Researcher: The target is a bacterial DUF433 domain-containing protein: MDFQYIISDPEILGGKPIIKGTRISVQLILEWIASGASIKDIVEEFPHLPYDGVQEAVLYASRWMDNEIVIETKVRA

The starting minibinder is: SKRRELFRVMLYMAYEAPDEEFRDEQLDKINAVVKGSVETLKRVAREIYEAFKEKGIPLSEETLELLKEALQ

Backbone model:
């Protein structure tokens, strides 16, 4: 799946996935939604955030879970 | 929920910043604590407020009321 709005830039938030053109991380969006906000609430309250970009943040997290975690735990020090 | 109130008011404060550099500093604080407890979020919300106060940057009355409510 190709994402139009999600980018990782090592100069921004240490490379955490963000909504392109903002300093809003995918993680912030997910925590905000988990706290009770809908995507509609978020974009109504912050209209500079693109609806499709906020939606892609949720999809990004969904796809992250999809393909590489079997039952192996890798620890990096 | 209290966490939603805190995310909302912290972001409102950040986006009332007069310039991108100050805004991004506040956004970095928020992004660093997104997994935090209500207590941690309240602490960071106060830190953002104090940063505005220290620089003499006004916050809207609506945002100040939301902050007051969120810190309860």
């Amino acid at each position: 799946m190709d994402f139009q709005y999600i980018i990782s830039d090592p100069e921004i938030l240490g490379g955490k996935p963000i909504i392109k053109g903002t300093r809003i991380s995918v993680q912030l969006i997910l925590e905000w939604i988990a706290s009770g906000a809908s995507i509609k609430d978020i974009v109504e309250e912050f209209p500079h955030l693109p609806y499709d970009g906020v939606q892609e943040a949720v999809l990004y997290a969904s796809r992250w879970m999809d393909n590489e975690i079997v039952i192996e735990t890798k620890v990096r020090a | 929920s209290k966490r939603r109130e805190l995310f909302r008011v912290m972001l409102y404060m950040a986006y009332e910043a007069p310039d991108e550099e100050f805004r991004d500093e506040q956004l970095d604080k928020i992004n660093a604590v997104v997994k935090g407890s209500v207590e941690t979020l309240k602490r960071v919300a106060r830190e953002i407020y104090e940063a505005f106060k220290e620089k003499g940057i006004p916050l809207s009355e609506e945002t100040l009321e939301l902050l007051k409510e969120a810190l309860q």

Modeller: All structures and changes in binding here are predictions, not measurements.

Researcher: What does S1Q do? The binder's Ser1 hydrogen-bonds to the backbone of target Ser35.

Modeller: Predicted affinity is about the same, so the starting design remains the parent. Gln1 only grazes Ser35, suggesting that this terminal hydrogen bond contributes little.

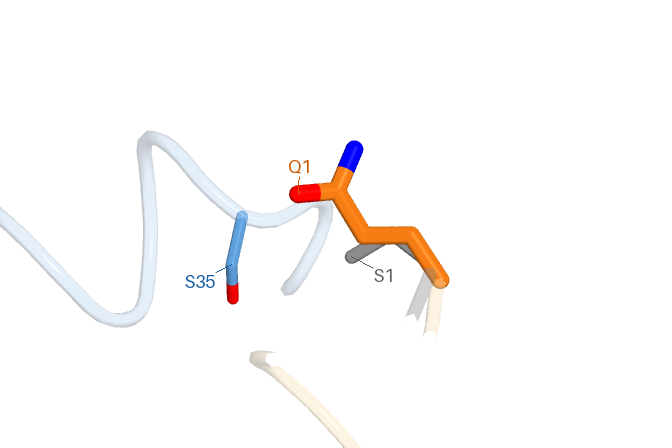
S1Q beside target Ser35, with the old side chain gray, the new one orange and target residues blue. Here and below, any dashes link polar atoms that lie close in one sampled model; the text goes by what most predictions agree on, which may be fewer bonds.

Researcher: And F7K? In the binder's first helix, Phe7 lies against target Leu28, Glu31, Trp32 and Ser35.

Modeller: The modelled interaction gets much weaker, and no reliable binding arrangement emerges. Lysine probably cannot replace the ring against Leu28 and Trp32, where burying a charge would be costly.

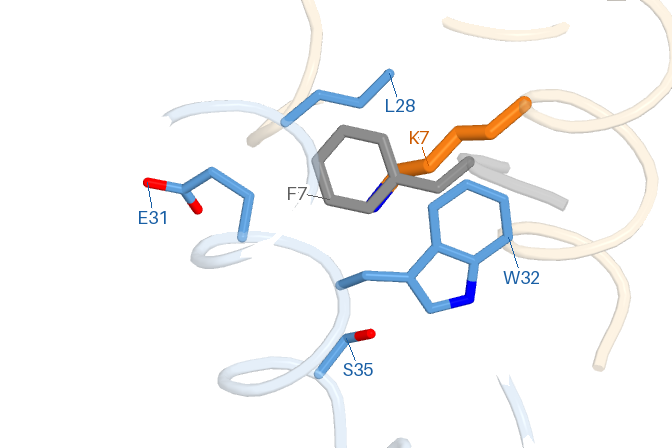
F7K with target Leu28, Glu31, Trp32 and Ser35.

Researcher: K35L changes a binder loop residue that just brushes target Gln27 and Glu31. What happens?

Modeller: Predicted affinity is far lower. Leu35 rests against Glu31, and binder Phe7 loses contact with target Ser35. A hydrophobic group may be a poor neighbour for that carboxylate, though these small changes hardly explain so large a loss.

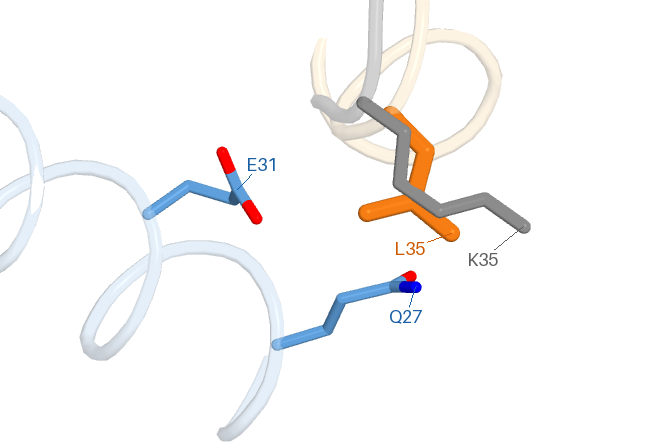
K35L near target Gln27 and Glu31.

Researcher: How about L11F+V34S? Leu11, in the binder's first helix, touches target Leu28, Trp32 and Phe46, while its loop residue Val34 meets Gln27, Leu28 and Glu31.

Modeller: This variant has a much weaker modelled interaction. Phe11 trades Leu28 for target Ile24, and Ser34 hydrogen-bonds to Gln27 and keeps Leu28. Binder Tyr15 loses target Phe46 and His48, and binder Phe7 loses Ser35. The bulkier ring may displace its neighbours, but either mutation could be responsible.

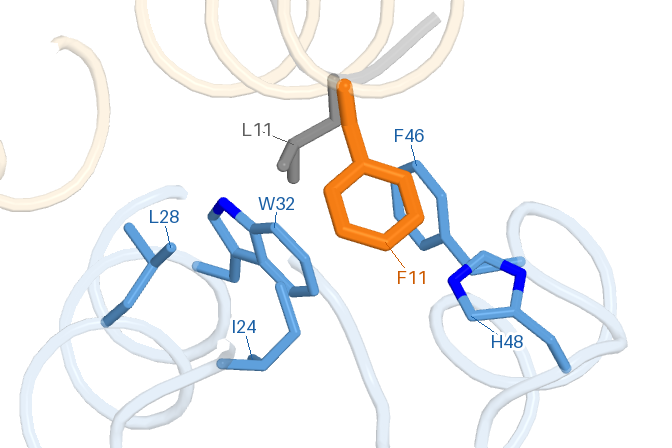
L11F among target Ile24, Leu28, Trp32, Phe46 and His48.

Researcher: What about V34A+K35P? Both binder loop residues face target Gln27 and Glu31, and Val34 also contacts Leu28.

Modeller: Predicted affinity is much lower. Ala34 keeps Gln27 and Leu28 but loses Glu31, while Pro35 only skims the surface. Binder Arg4 and Phe7 lose packing against target Ser35, and Phe7 also loses Trp32. Proline's constrained backbone might shift the binder, although this pair cannot separate the two effects.

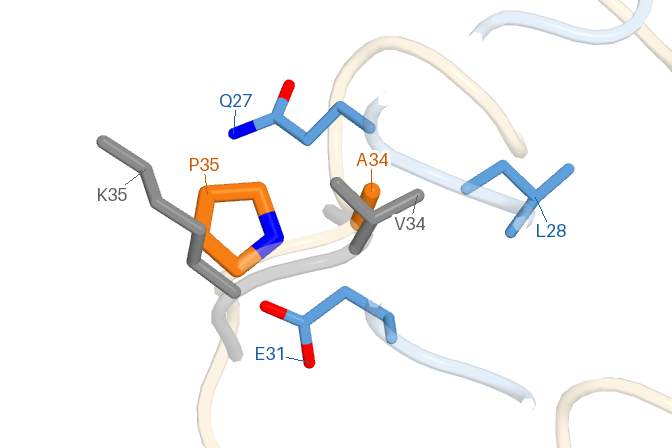
V34A+K35P with target Gln27, Leu28 and Glu31.

Researcher: R3K+L11M alters the first helix, where Arg3 forms a salt bridge with target Glu31 and Leu11 sits against Leu28, Trp32 and Phe46. How does it fare?

Modeller: The modelled interaction gets stronger, and this variant becomes the parent. Lys3 gives up the salt bridge and scarcely reaches target Ser35. Met11 contacts target Ile24, Trp32 and Phe46, and binder Leu27 also gains Ile24. Flexible methionine may fit this hydrophobic patch more comfortably, but neither mutation can take the credit alone.

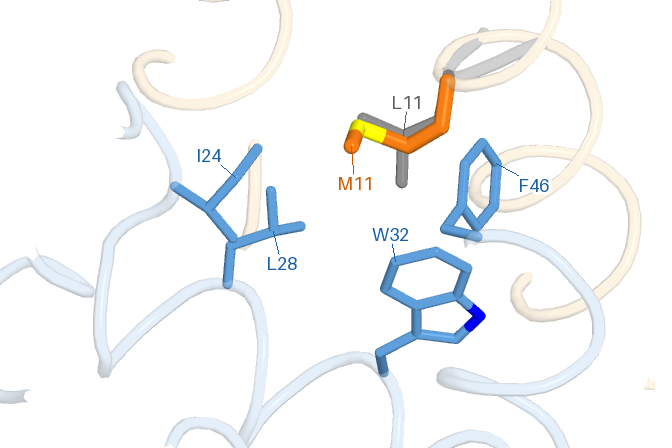
L11M among target Ile24, Leu28, Trp32 and Phe46.

Researcher: What does I30R do in the binder's second helix, where Ile30 leans on target Leu28?

Modeller: Predicted affinity is far lower, and the binder can no longer be placed with confidence. A long, charged side chain probably disrupts the nonpolar packing around Leu28.

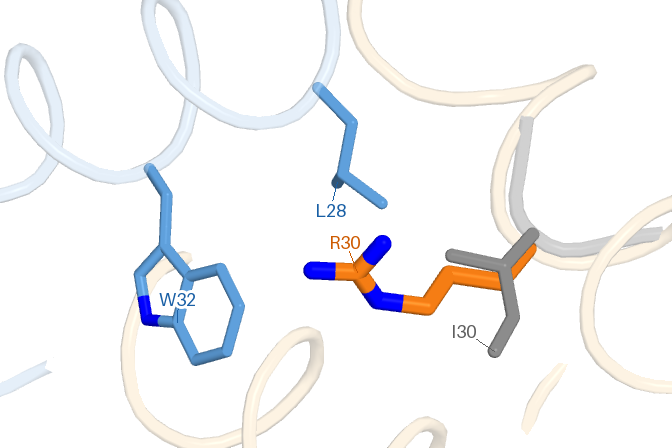
I30R laid onto the parent's pose, with target Leu28 and Trp32.

Researcher: And D24N? Asp24, in the same helix, lies against target Arg23 and forms a salt bridge with it.

Modeller: Predicted affinity is higher, so D24N joins R3K and L11M in the parent. Asn24 still touches Arg23, without the salt bridge. Binder Asp28 already pairs with that arginine, so a second carboxylate may cost more to strip of water than it returns.

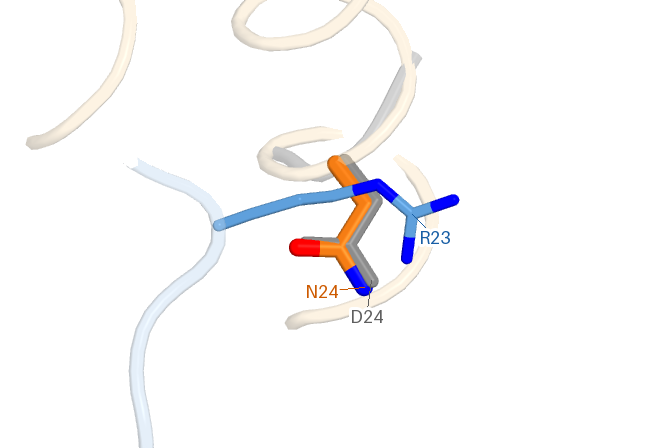
D24N beside target Arg23.

Researcher: F7Y adds a hydroxyl to the binder ring that meets target Leu28, Glu31, Trp32 and Ser35. What follows?

Modeller: The modelled interaction gets weaker. Tyr7 touches the same residues, so the contacts offer no explanation. Its hydroxyl may be partly buried without a good partner.

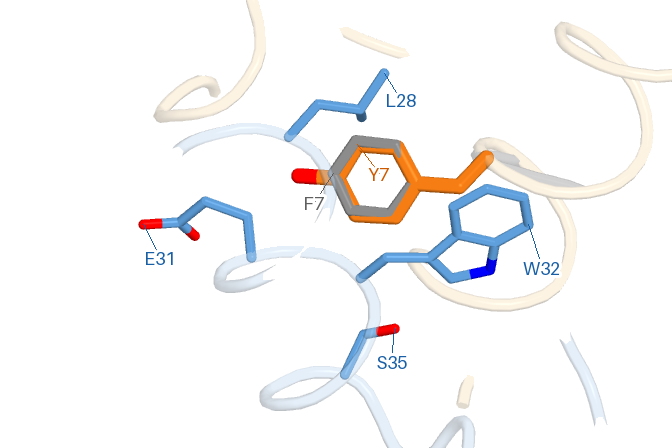
F7Y with target Leu28, Glu31, Trp32 and Ser35.

Researcher: How does R8K fare? Arg8, in the first helix, lies along target Glu45 and makes a salt bridge to it.

Modeller: It gives much lower predicted affinity. Lys8 touches Glu45 but forms no salt bridge. The parent's hydrogen bonds from Tyr12 to target Glu45 and from Tyr15 to target His48 disappear, as does Leu27's contact with target Ile24. Arginine's reach and broad guanidinium group seem to matter beyond charge alone.

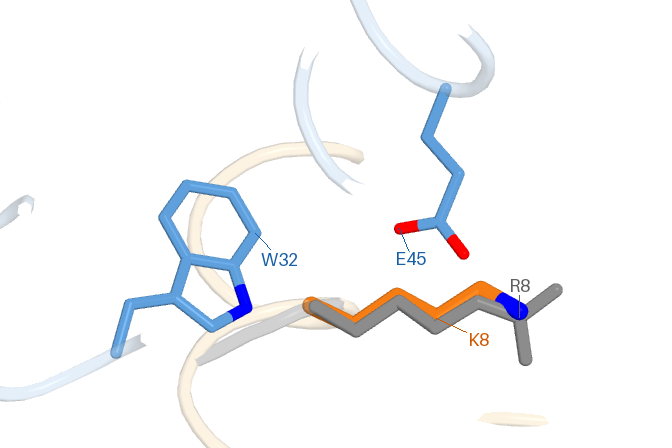
R8K near target Trp32 and Glu45.

Researcher: What about K35A? In this parent, Lys35 rests against target Gln27.

Modeller: The modelled interaction is essentially unchanged, and the parent keeps lysine. Ala35 makes only glancing contact with target Gln27 and Glu31. Lysine looks dispensable, so the earlier loss with leucine probably reflects what leucine added.

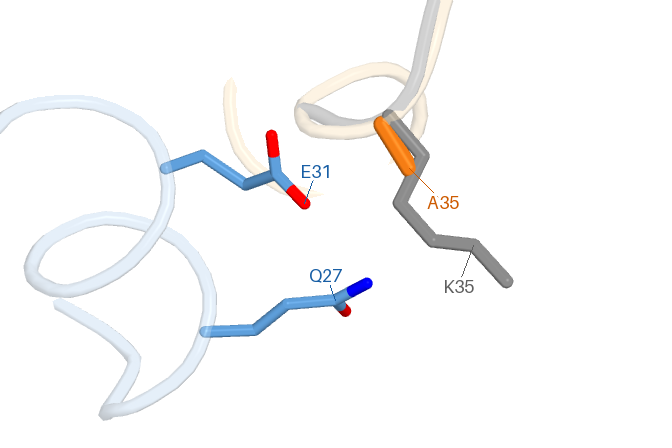
K35A near target Gln27 and Glu31.

Researcher: And M11I+N24Q? Binder Met11 contacts target Ile24, Trp32 and Phe46, while binder Asn24 touches Arg23.

Modeller: Predicted affinity ends up far lower. Ile11 loses Ile24, while Gln24 adds a hydrogen bond to Arg23. Binder Arg4 gains a salt bridge to target Glu45, but binder Tyr12 and Tyr15 lose their hydrogen bonds and Phe7 loses target Ser35. Shorter, beta-branched isoleucine may fit poorly, though glutamine could share the blame.

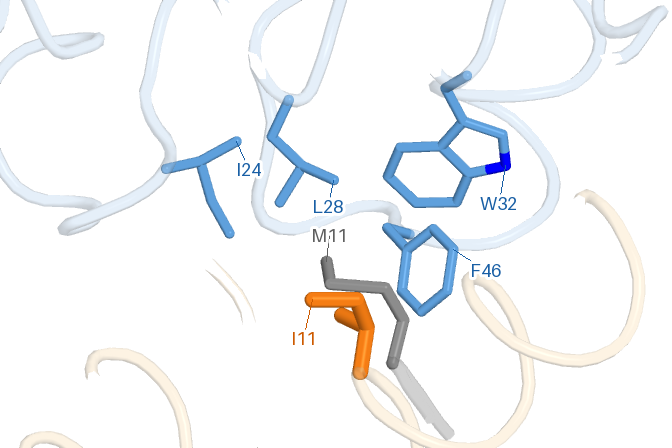
M11I among target Ile24, Leu28, Trp32 and Phe46.

Researcher: R8A shortens the binder side chain paired with target Glu45. What is the result?

Modeller: The modelled interaction gets much weaker. Ala8 hardly reaches target Trp32, Glu45 or Phe46, and binder Tyr12 loses Glu45. Binder Arg4 trades packing against target Gly36 for Asp41 and pairs with Glu45, apparently without compensating. Together with R8K, this suggests a specific need for arginine here.

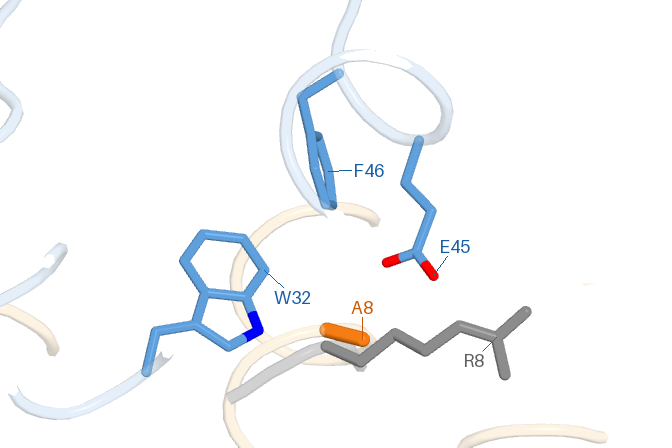
R8A with target Trp32, Glu45 and Phe46.

Researcher: What happens with L27S+D28E? In the second helix, Leu27 touches target Arg23 and Ile24, and Asp28 forms a salt bridge with Arg23.

Modeller: Predicted affinity is much lower, with no trustworthy model of the complex. Serine removes hydrophobic surface and glutamate may misplace the charge, but their contributions cannot be told apart.

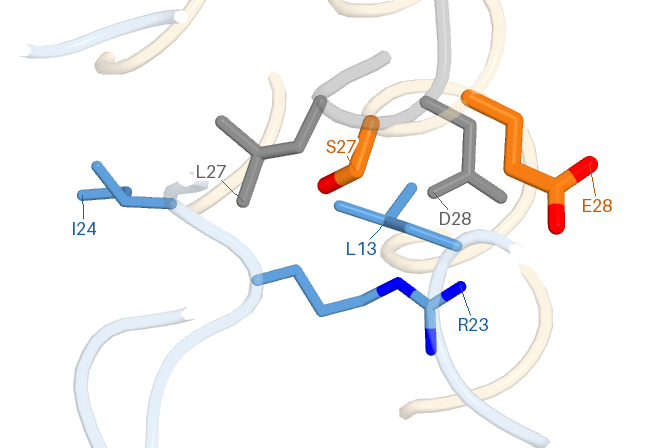
L27S+D28E with target Leu13, Arg23 and Ile24.

Researcher: How about Y12L? Tyr12, in the first helix, contacts target Glu45 and Phe46 and hydrogen-bonds to Glu45.

Modeller: The modelled interaction gets stronger, and Y12L is carried into the parent. Leu12 keeps both contacts without the hydrogen bond, and binder Tyr15 regains Phe46. Binder Arg4 swaps its hydrogen bond to the backbone of target Gly36 for one from its own backbone to Ser35. The smaller side chain may let the helix settle more snugly.

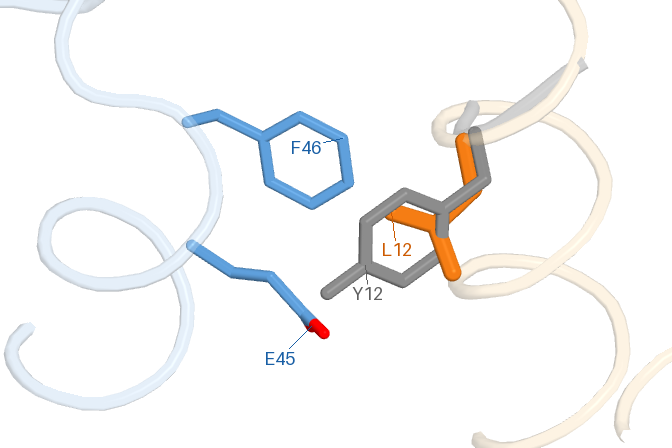
Y12L beside target Glu45 and Phe46.

Researcher: What does K3Q+N24D do? Binder Lys3 only brushes target Ser35, and Asn24 lies against target Arg23.

Modeller: Predicted affinity is lower. Gln3 remains marginal, Asp24 restores the salt bridge, and binder Arg4 loses its backbone hydrogen bond to Ser35. This fits the earlier preference for asparagine, although K3Q may contribute.

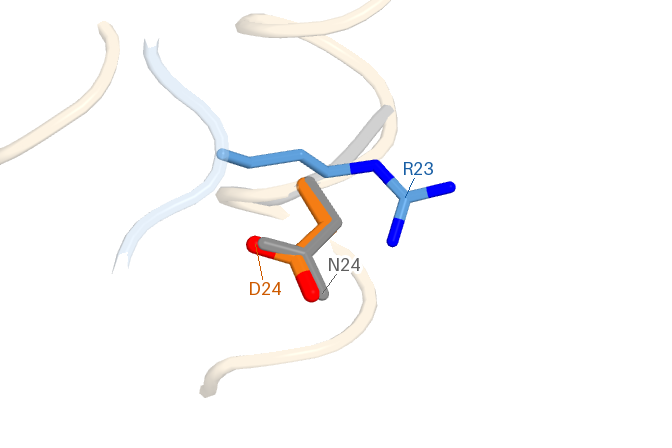
N24D beside target Arg23.

Researcher: And V34A by itself? The binder's Val34 meets target Gln27, Leu28 and Glu31.

Modeller: Predicted affinity barely moves, so valine stays. Ala34 keeps those contacts, and binder Lys35 gains Glu31. That points toward proline as the problem in V34A+K35P, though the parent is different here.

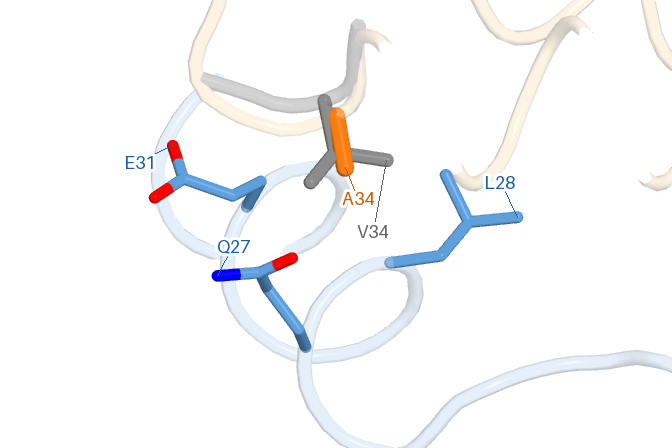
V34A with target Gln27, Leu28 and Glu31.

Researcher: Which design is best overall?

Modeller: The one carrying R3K+L11M+Y12L+D24N. Its predicted affinity is far higher than the starting design's, and its interface is modelled with confidence. Its sequence is: SKKRELFRVMMLMAYEAPDEEFRNEQLDKINAVVKGSVETLKRVAREIYEAFKEKGIPLSEETLELLKEALQ

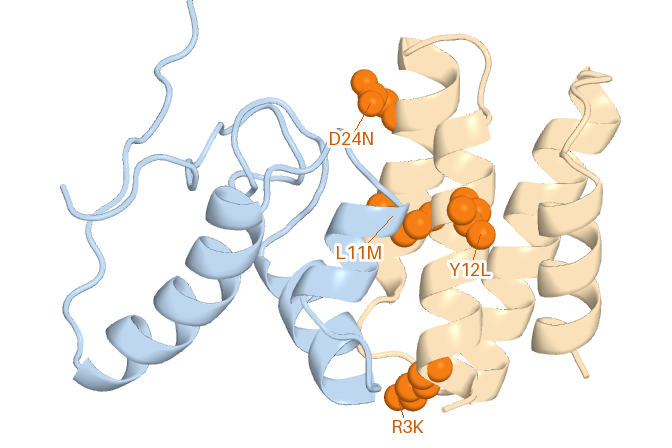
The final complex, with the target pale blue, the binder pale orange and the side chains changed by R3K+L11M+Y12L+D24N as orange spheres.

Researcher: What does this target want from a binder?

Modeller: The predictions favor a hydrophobic centre over target Ile24, Leu28, Trp32 and Phe46. The binder supplies an unsubstituted aromatic ring at Phe7, a flexible chain at Met11, and aliphatic groups at Leu12, Leu27 and Ile30. The evidence for positions 11 and 27 comes only from paired mutations.

Around that centre, they favor binder Arg8 paired with target Glu45, and neutral Asn24 beside the salt bridge from Asp28 to target Arg23. Binder Arg4, Tyr15 and Asn31 add hydrogen bonds to target Ser35, His48 and Ser25 respectively, though no variant tests them directly. Glutamine is tolerated at binder position 1, and alanine at 34 or 35.

On the binder, the predictions argue against positive charge at 7 or 30, tyrosine at 7, lysine or alanine at 8, and leucine or possibly proline at 35. They also caution against keeping every polar contact on principle, since D24N and Y12L each give one up and raise predicted affinity.